# Design review of an antibody Fv against the molybdopterin synthase sulfur carrier subunit

The target was the molybdopterin synthase sulfur carrier subunit from the Terrabacteria group.

Target sequence (residues cited without a prefix): MATIRIPTPMRRYTNGERLITVTAGTLAAAIADLDRRFPGVRERLLDGEGQLHRFVSVFVGEEDVRLLQGLETPVDEQTEISIIPAMAGGGH

Starting Fv (heavy chain H: and light chain L:, each numbered sequentially): VH: EVQLVESGGGLVQPGGSLRLSCAASGFSISRYAMHWVRQAPGKGLEWVASISGGGSITYYADSVKGRFTISADTSKNTAYLQMNSLRAEDTAVYYCARYSLRRRRGVVIMGAYWGQGTLVTVSS VL: DIQMTQSPSSLSASVGDRVTITCRASQDILNRLAWYQQKPGKAPKLLIYSATSLASGVPSRFSGSRSGTDFTLTISSLQPEDFATYYCQQFGDSGYIHTFGQGTKVEIK

The two are predicted to dock like this:
Amino acid sequence: MATIRIPTPMRRYTNGERLITVTAGTLAAAIADLDRRFPGVRERLLDGEGQLHRFVSVFVGEEDVRLLQGLETPVDEQTEISIIPAMAGGGH
Amino acid sequence: EVQLVESGGGLVQPGGSLRLSCAASGFSISRYAMHWVRQAPGKGLEWVASISGGGSITYYADSVKGRFTISADTSKNTAYLQMNSLRAEDTAVYYCARYSLRRRRGVVIMGAYWGQGTLVTVSS
Amino acid sequence: DIQMTQSPSSLSASVGDRVTITCRASQDILNRLAWYQQKPGKAPKLLIYSATSLASGVPSRFSGSRSGTDFTLTISSLQPEDFATYYCQQFGDSGYIHTFGQGTKVEIK
Repeated sequence: MATIRIPTPMRRYTNGERLITVTAGTLAAAIADLDRRFPGVRERLLDGEGQLHRFVSVFVGEEDVRLLQGLETPVDEQTEISIIPAMAGGGH
Repeated sequence: EVQLVESGGGLVQPGGSLRLSCAASGFSISRYAMHWVRQAPGKGLEWVASISGGGSITYYADSVKGRFTISADTSKNTAYLQMNSLRAEDTAVYYCARYSLRRRRGVVIMGAYWGQGTLVTVSS
Repeated sequence: DIQMTQSPSSLSASVGDRVTITCRASQDILNRLAWYQQKPGKAPKLLIYSATSLASGVPSRFSGSRSGTDFTLTISSLQPEDFATYYCQQFGDSGYIHTFGQGTKVEIK
């Protein structure tokens, strides 16, 4: 089982939970498992074409998946996944 | 101590093929994405291709799609760029690079490492 | 595909001048942009990442900023070693392509 760290702005979609244990495998599988338990969370992470929203950064361990394998990035047991959303009104 | 060394450049006729190598040391290429970036003489940098750590996902610039193949051999810790159907506009210095964005204790740091390049000249 | 429009293509400046270089992204890339310095015959060197963060070992006279899709590299007081060509590179494309700007050559006046 891997762990997803839920950022404060998204905790309304996970019933206040900060850490959610999910299926290991790929990042895509982890997101699917998260959405199965908290319906609606997928739409906060993925766009209508099934890719990561540009306003979301995801780190598997310490590395940004946009510079790895994206949604196909391997997620092992004991791996921590961190979700870092951008706030509306970005820029300085 | 991260080091990248490109090789395999040279003179080739249009329509020909070359394979470039990027030998890595100080890290395992199985854990990092690897990239090829080229620079034509007197021109700017152009991203060419990327391969994910583990080698299962590849990305290409439109200008090389269908002609170039990026690959990796983790047992040799070496990335490759197979270049087929070469054209005069492919003449460039080819760099391999490792760049990644890491987050640790809320701090984001980019690492970027480049080789010194290998020259490919496509000329009749 | 995301295009990066970098300007100017070249500029002339004197030691001590404030130099400003811009890149504009064709789509919103948030802060997913880096700046590089390249000297003749050498590989690029990372200066700025995440639009505003100074890379390790880079002098504090270099800074980066973002306003929407407009990105700026500033050299607050140009030094002799800063005469080089500068490039931006974006990492925000959903297709994971990594486009560079066309470059800005900074020359001694």

All structures and binding effects described here were predicted by computation, and none was measured.

## The rim at F55 and the acidic loop

Step 1 changed L to Q at position L:30, in CDR-L1, and made no appreciable difference in silico. The leucine had rested against target F55, and the glutamine kept that contact while also reaching A86. The site seemed to accept a polar side chain of similar size, but the starting design remained the template, the best design so far and the base for the next change.

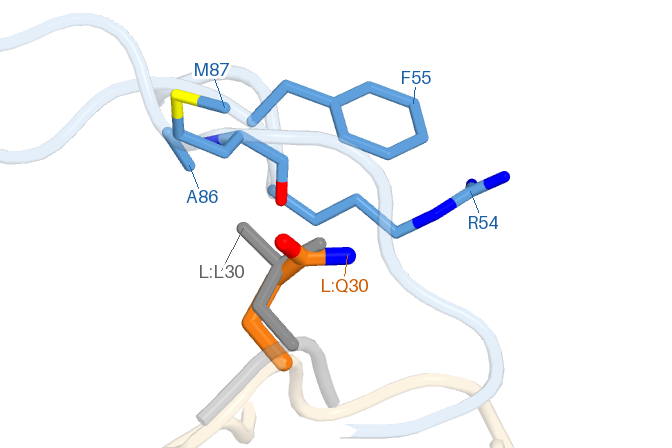
L to Q at position L:30, with the old side chain in gray, the new one in orange, and target R54, F55, A86 and M87 in blue. Each close-up shows one of several predicted models, with close polar atoms joined by dashes; the description keeps to bonds found in a majority of the models.

Step 2, S to I at position H:100 in CDR-H3, came out behind the template in the prediction. The serine had only grazed target E63 and L67. The variant could not be placed reliably on the target, so crowding of the loop by the branched isoleucine was only a possible explanation.

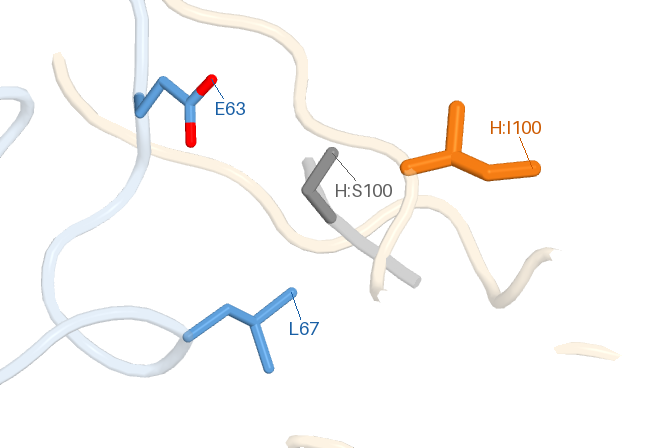
S to I at position H:100, with the variant laid onto the earlier design's pose beside target E63 and L67.

Step 3 combined R to S at position H:104 with H to I at position L:98, and the modelled interface improved greatly. In CDR-H3, the serine formed a hydrogen bond with target E62, where the arginine had simply leaned against it. In CDR-L3, the histidine had touched target L67, whereas the isoleucine had no lasting contact with the target.

The pose also shifted. H:R31 gained a salt bridge to E63 and contact with L68, and the backbone of H:S30 bonded to Q69, while H:I57 left Q69 and E72 and H:R103 left I84. The benefit plausibly came from this closer engagement of CDR-H1, although this step alone could not assign it to either change. The variant became the template.

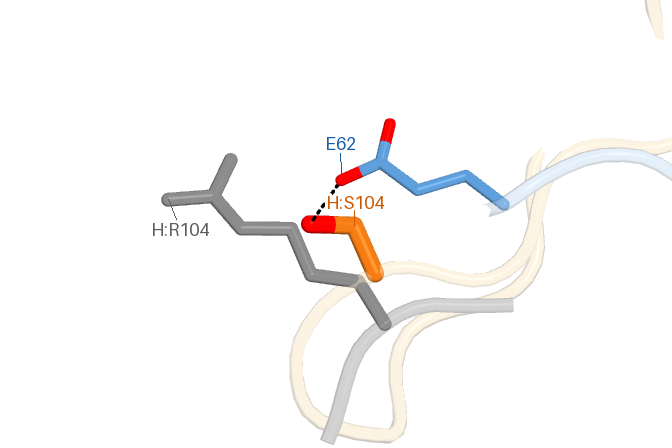
R to S at position H:104, next to target E62.

## CDR-L3 beside R54

Step 4 changed G to A at position L:92 and underperformed the new template in silico. Both residues merely brushed target R54, but the neighbouring L:F91 lost its contact with L67. The added methyl group may have disturbed the way CDR-L3 presented that aromatic ring.

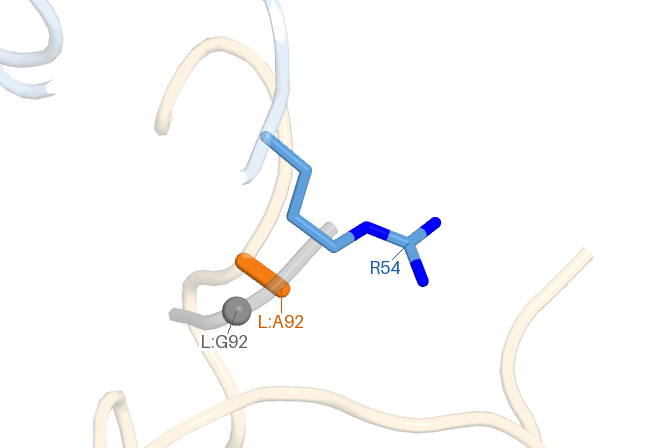
G to A at position L:92, next to target R54.

Step 5, G to Q at position L:92, came out level in the prediction and was not kept. The glutamine found no stable partner, but L:D93 settled against target R54 and made a backbone hydrogen bond to R66, while H:S56 lost its bond to E72. Since glutamine is larger than alanine, bulk alone could not explain the previous result. The new L:D93 contacts may have offset the cost of replacing glycine.

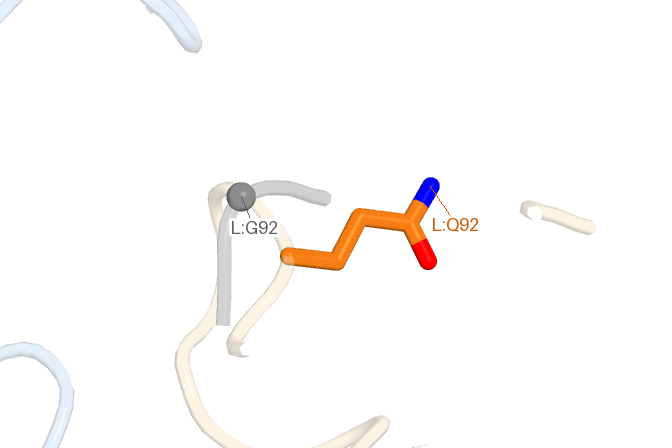
G to Q at position L:92, with no target residue close enough to be drawn.

## The target loop from R66 to E72

Step 6 paired R to Y at position H:31 with Y to K at position L:96, giving a design that was less likely to bind, by the model. The new tyrosine in CDR-H1 still lay against target L68 but could not replace the salt bridge to E63. In CDR-L3, the lysine gave up the old tyrosine's contact with R66 and its hydrogen bonds to the backbone of L68 and G70. H:R103 regained I84, and L:D28 lost F55. Either change could have accounted for the decline, since each removed polar anchoring.

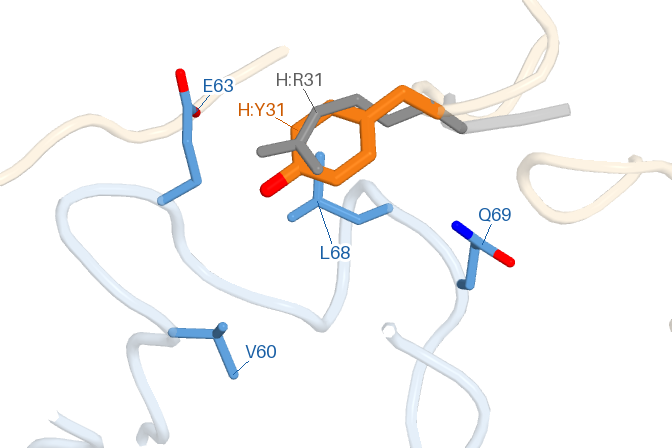
R to Y at position H:31, among target V60, E63, L68 and Q69.

Step 7 changed A to K at position H:33 and S to V at position H:56, and the modelled interface was about as good as before. The alanine, in CDR-H1, had shared a main-chain hydrogen bond with target L67. The lysine made that bond with L68 instead, lay against it, and reached the backbone of R66 and L68 with its side chain. The valine, in CDR-H2, lacked the hydroxyl that had bonded to E72.

Nearby, H:R31 gained a bond to the V60 backbone, H:G53 switched from L68 to Q69, and H:L101 replaced H:Y99 against L67. L:Q27 also lost its bond to R54. Gains and losses apparently cancelled, and neither change was carried forward.

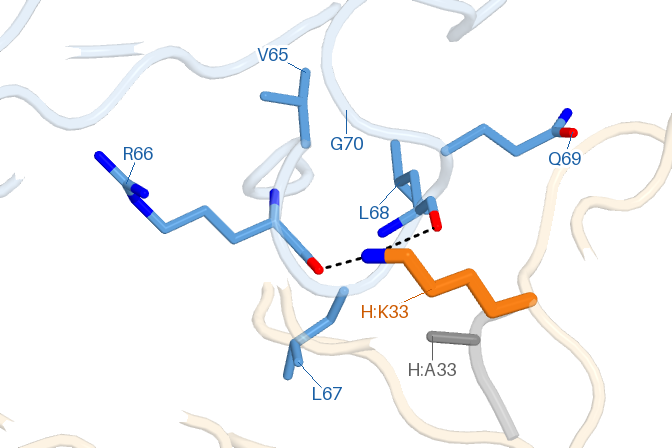
A to K at position H:33, beside the target stretch from V65 to G70.

Step 8, S to G at position H:30 together with F to P at position L:91, was predicted to destabilize the complex severely. The glycine lost the serine's backbone hydrogen bond to target Q69, and the proline lost the phenylalanine's hydrophobic contact with L67. L:Q27 let go of R54 as well. A new salt bridge from L:D93 to R54 and renewed contact between H:R103 and I84 did not compensate. Glycine loosens a backbone and proline restricts it, so altered loop shape could have contributed at either site.

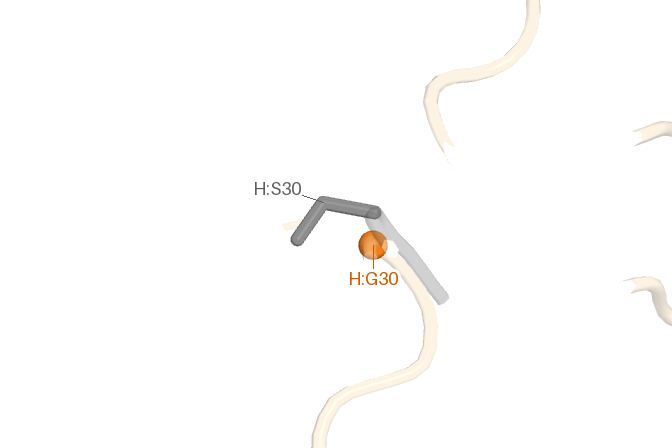
S to G at position H:30, with no target residue near enough to be shown.

## CDR-H3 and CDR-H2 along F59 to E72

Step 9 changed S to L at position H:100 and came out behind in the prediction. The leucine pressed against target E63, which the serine had scarcely reached, while H:L101 gained contact with L67 and H:R103 with I84. These added contacts did not explain the decline. Taken with the isoleucine result, it suggested that a bulky hydrophobic group was poorly suited to this spot beside a carboxylate.

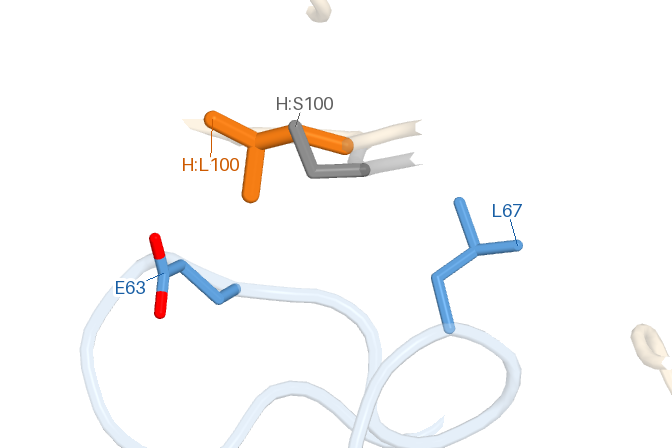
S to L at position H:100, near target E63 and L67.

Step 10, S to Q at position H:56, left the design about as likely to bind, by the model, and the template stood. The serine's hydrogen bond to target E72 dwindled to a glancing contact, and the backbone of L:G92 gained a bond to R54. As with valine here, losing the E72 bond carried no evident net cost, which suggested that it was peripheral.

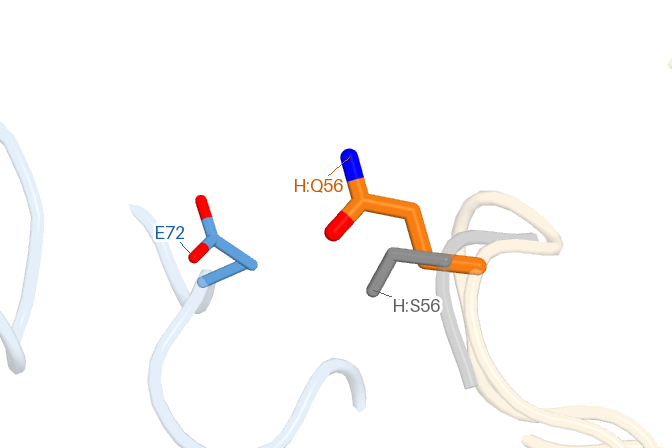
S to Q at position H:56, next to target E72.

Step 11 changed R to S at position H:103 and underperformed by a wide margin in silico. Like the arginine, the serine touched target F59 and shared a main-chain hydrogen bond with E62, so the contacts left the result unexplained. Arginine's long side chain may have covered more of the F59 ring, and its positive charge may have complemented the acidic run of E62, E63 and D64.

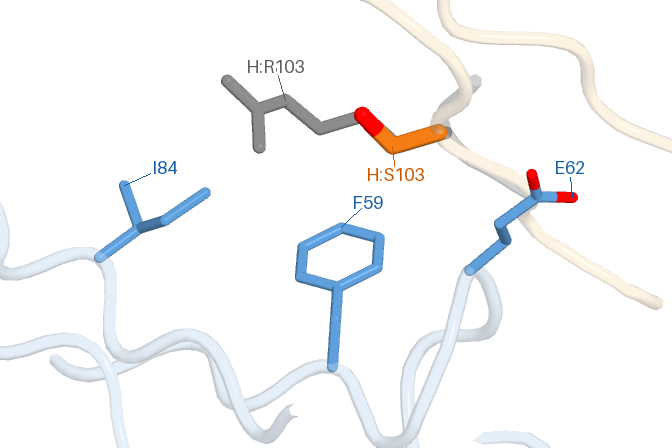
R to S at position H:103, with target F59, E62 and I84.

## CDR-H1 and its partners across the interface

With S to Y at position H:30 and R to V at position L:32, step 12 made the modelled interface deteriorate sharply. The tyrosine lay against target Q69 but lacked the serine's backbone bond to it. In CDR-L1, the arginine had hydrogen-bonded to S57 and the backbone of R54, and the short valine held on to neither. Removing a positive charge from beside target R66 evidently did not offset these losses, though the share of each change remained unknown.

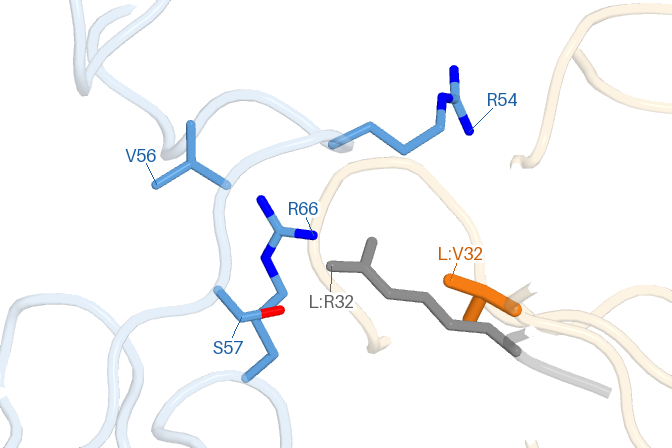
R to V at position L:32, facing target R54, V56, S57 and R66.

Step 13 joined R to H at position H:31 with Y to V at position H:99, and the design fell far behind in the prediction. The histidine stayed against target L68 but reduced the E63 salt bridge to a hydrogen bond. The valine, in CDR-H3, still touched L67 as the tyrosine had. The partners were thus unchanged, and the cost may have lain in the lost charge, the smaller hydrophobic surface, or both.

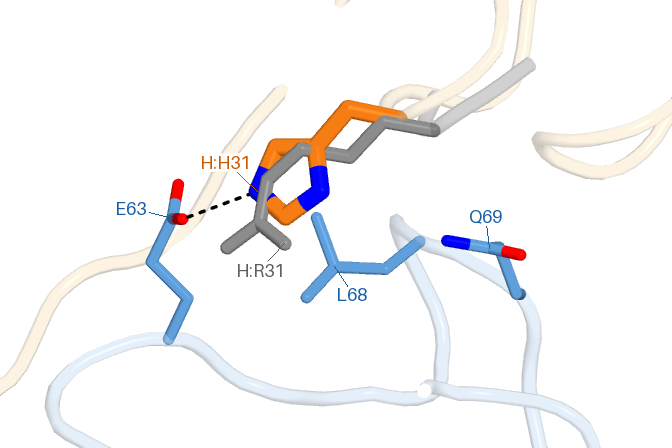
R to H at position H:31, with target E63, L68 and Q69.

Step 14 changed Y to L at position H:32 and D to P at position L:93, leaving the design much less likely to bind, by the model. The leucine kept contact with target L68 but lost the tyrosine's hydrogen bond and close fit to E63. The proline engaged more than the aspartate had, resting on R54 and bonding through its backbone to R66. H:R103 gained a bond to S82, but H:R31 lost L68, L:Q27 lost R54 and L:D28 lost F55. Weaker engagement of both CDR-H1 and CDR-L1 was a plausible cause, with neither change isolated.

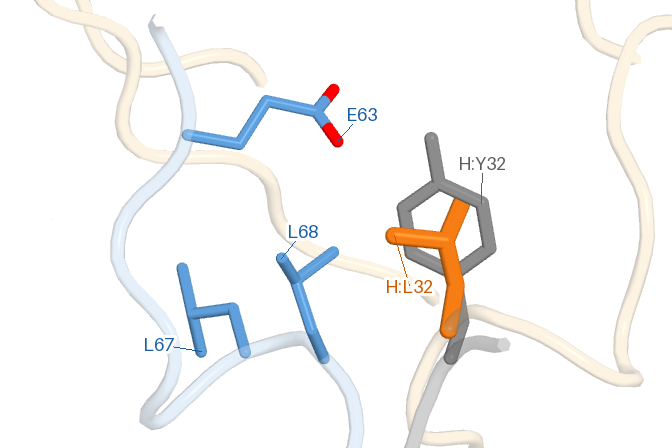
Y to L at position H:32, with target E63, L67 and L68.

## The charges at E62 and E63

Step 15, S to R at position H:104, outperformed the template in silico. The serine's hydrogen bond to target E62 gave way to a salt bridge, with the arginine lying along the glutamate. H:R103 recovered its contact with I84, while H:S56 lost its bond to E72. Charge pairing probably explained the gain, and this variant became the template. Because it restored the starting residue, it also pointed to the isoleucine at L:98 as the source of the improvement in step 3.

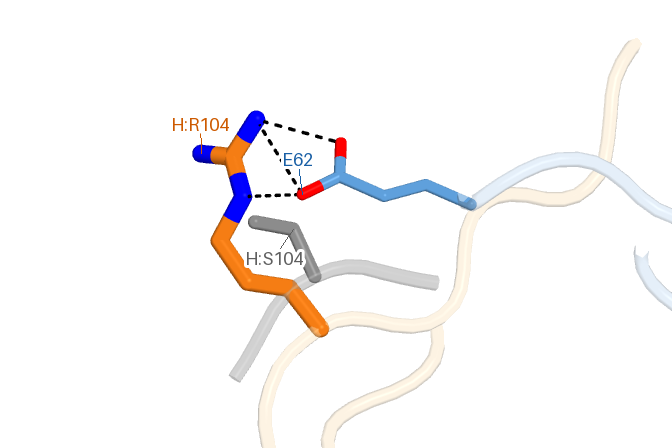
S to R at position H:104, next to target E62.

Step 16 changed Y to R at position H:32 and was predicted to destabilize the complex strongly. The arginine kept the contact with target L68 and formed a salt bridge to E63 in place of the tyrosine's hydrogen bond. However, H:R31 lost both its own bridge to E63 and its contact with L68, and H:S30 lost its bond to Q69. The adjacent arginines may have competed for the same carboxylate and unsettled CDR-H1.

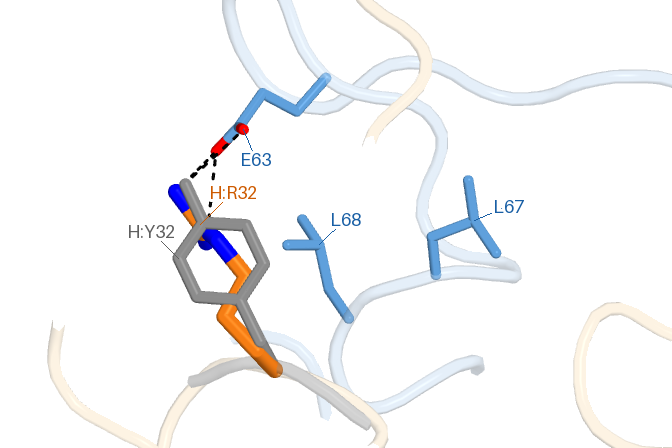
Y to R at position H:32, with target E63, L67 and L68.

Step 17 combined S to H at position H:100 with R to E at position H:103 and came out far behind in the prediction. In the template, the serine had sat lightly by target E63 and L67, and the arginine had covered F59 and I84 while bonding to the E62 backbone. No dependable pose emerged for the variant. Repulsion from the acidic loop and extra bulk at H:100 were both plausible causes, consistent with earlier changes at these positions.

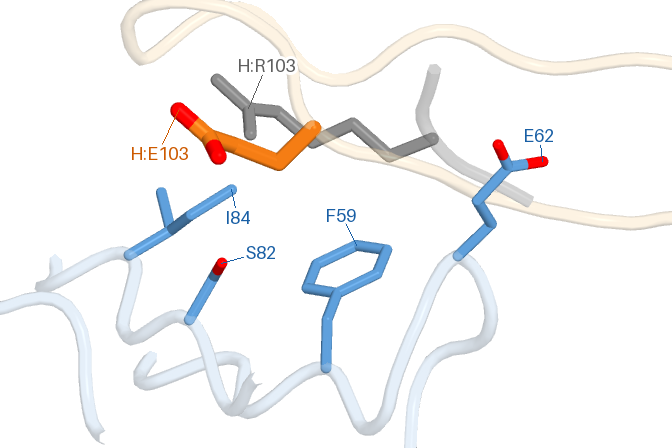
R to E at position H:103, with target F59, E62, S82 and I84.

## The interface as a whole

The best design overall was the template from step 15: VH: EVQLVESGGGLVQPGGSLRLSCAASGFSISRYAMHWVRQAPGKGLEWVASISGGGSITYYADSVKGRFTISADTSKNTAYLQMNSLRAEDTAVYYCARYSLRRRRGVVIMGAYWGQGTLVTVSS VL: DIQMTQSPSSLSASVGDRVTITCRASQDILNRLAWYQQKPGKAPKLLIYSATSLASGVPSRFSGSRSGTDFTLTISSLQPEDFATYYCQQFGDSGYIITFGQGTKVEIK

It differed from the start only by H to I at position L:98, yet came out far ahead in the prediction, with a confidently modelled interface. That isoleucine had no persistent contact with the target, so it probably acted indirectly, perhaps by letting the Fv seat differently around target L67.

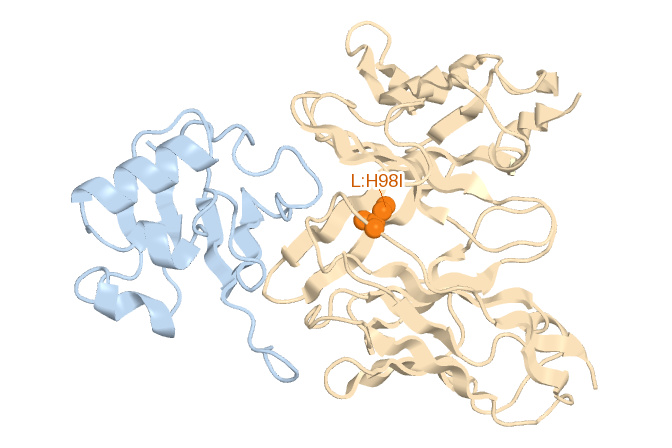
The whole final complex, with the target in pale blue, the binder in pale orange, and the side chain changed from the start, L:I98, as orange spheres.

The predictions favored a binder that met the target's acidic loop with well-placed arginines: H:R31 and H:R102 at E63, and H:R104 at E62. They strongly preferred arginine to serine at H:103, over F59 and I84. Extra charge was not favored everywhere, since H:32 did much better with a tyrosine bonded to E63 than with another arginine.

Around target L67 to G70, the favored design used the aromatic side chains of H:Y99, L:F91 and L:Y96, supported by backbone hydrogen bonds from H:S30, H:A33 and H:G53, with isoleucine rather than histidine at L:98. On the flank from R54 to S57, L:R32 supplied hydrogen bonds. The case for that arginine and those aromatics was less certain, because each was changed only alongside another residue.

L:30 and H:56 tolerated glutamine without a predicted gain. The predictions argued against bulky residues at H:100, alanine at L:92, a short or acidic side chain at H:103, and new contacts made at the expense of the CDR-H1 network around E63 and L68.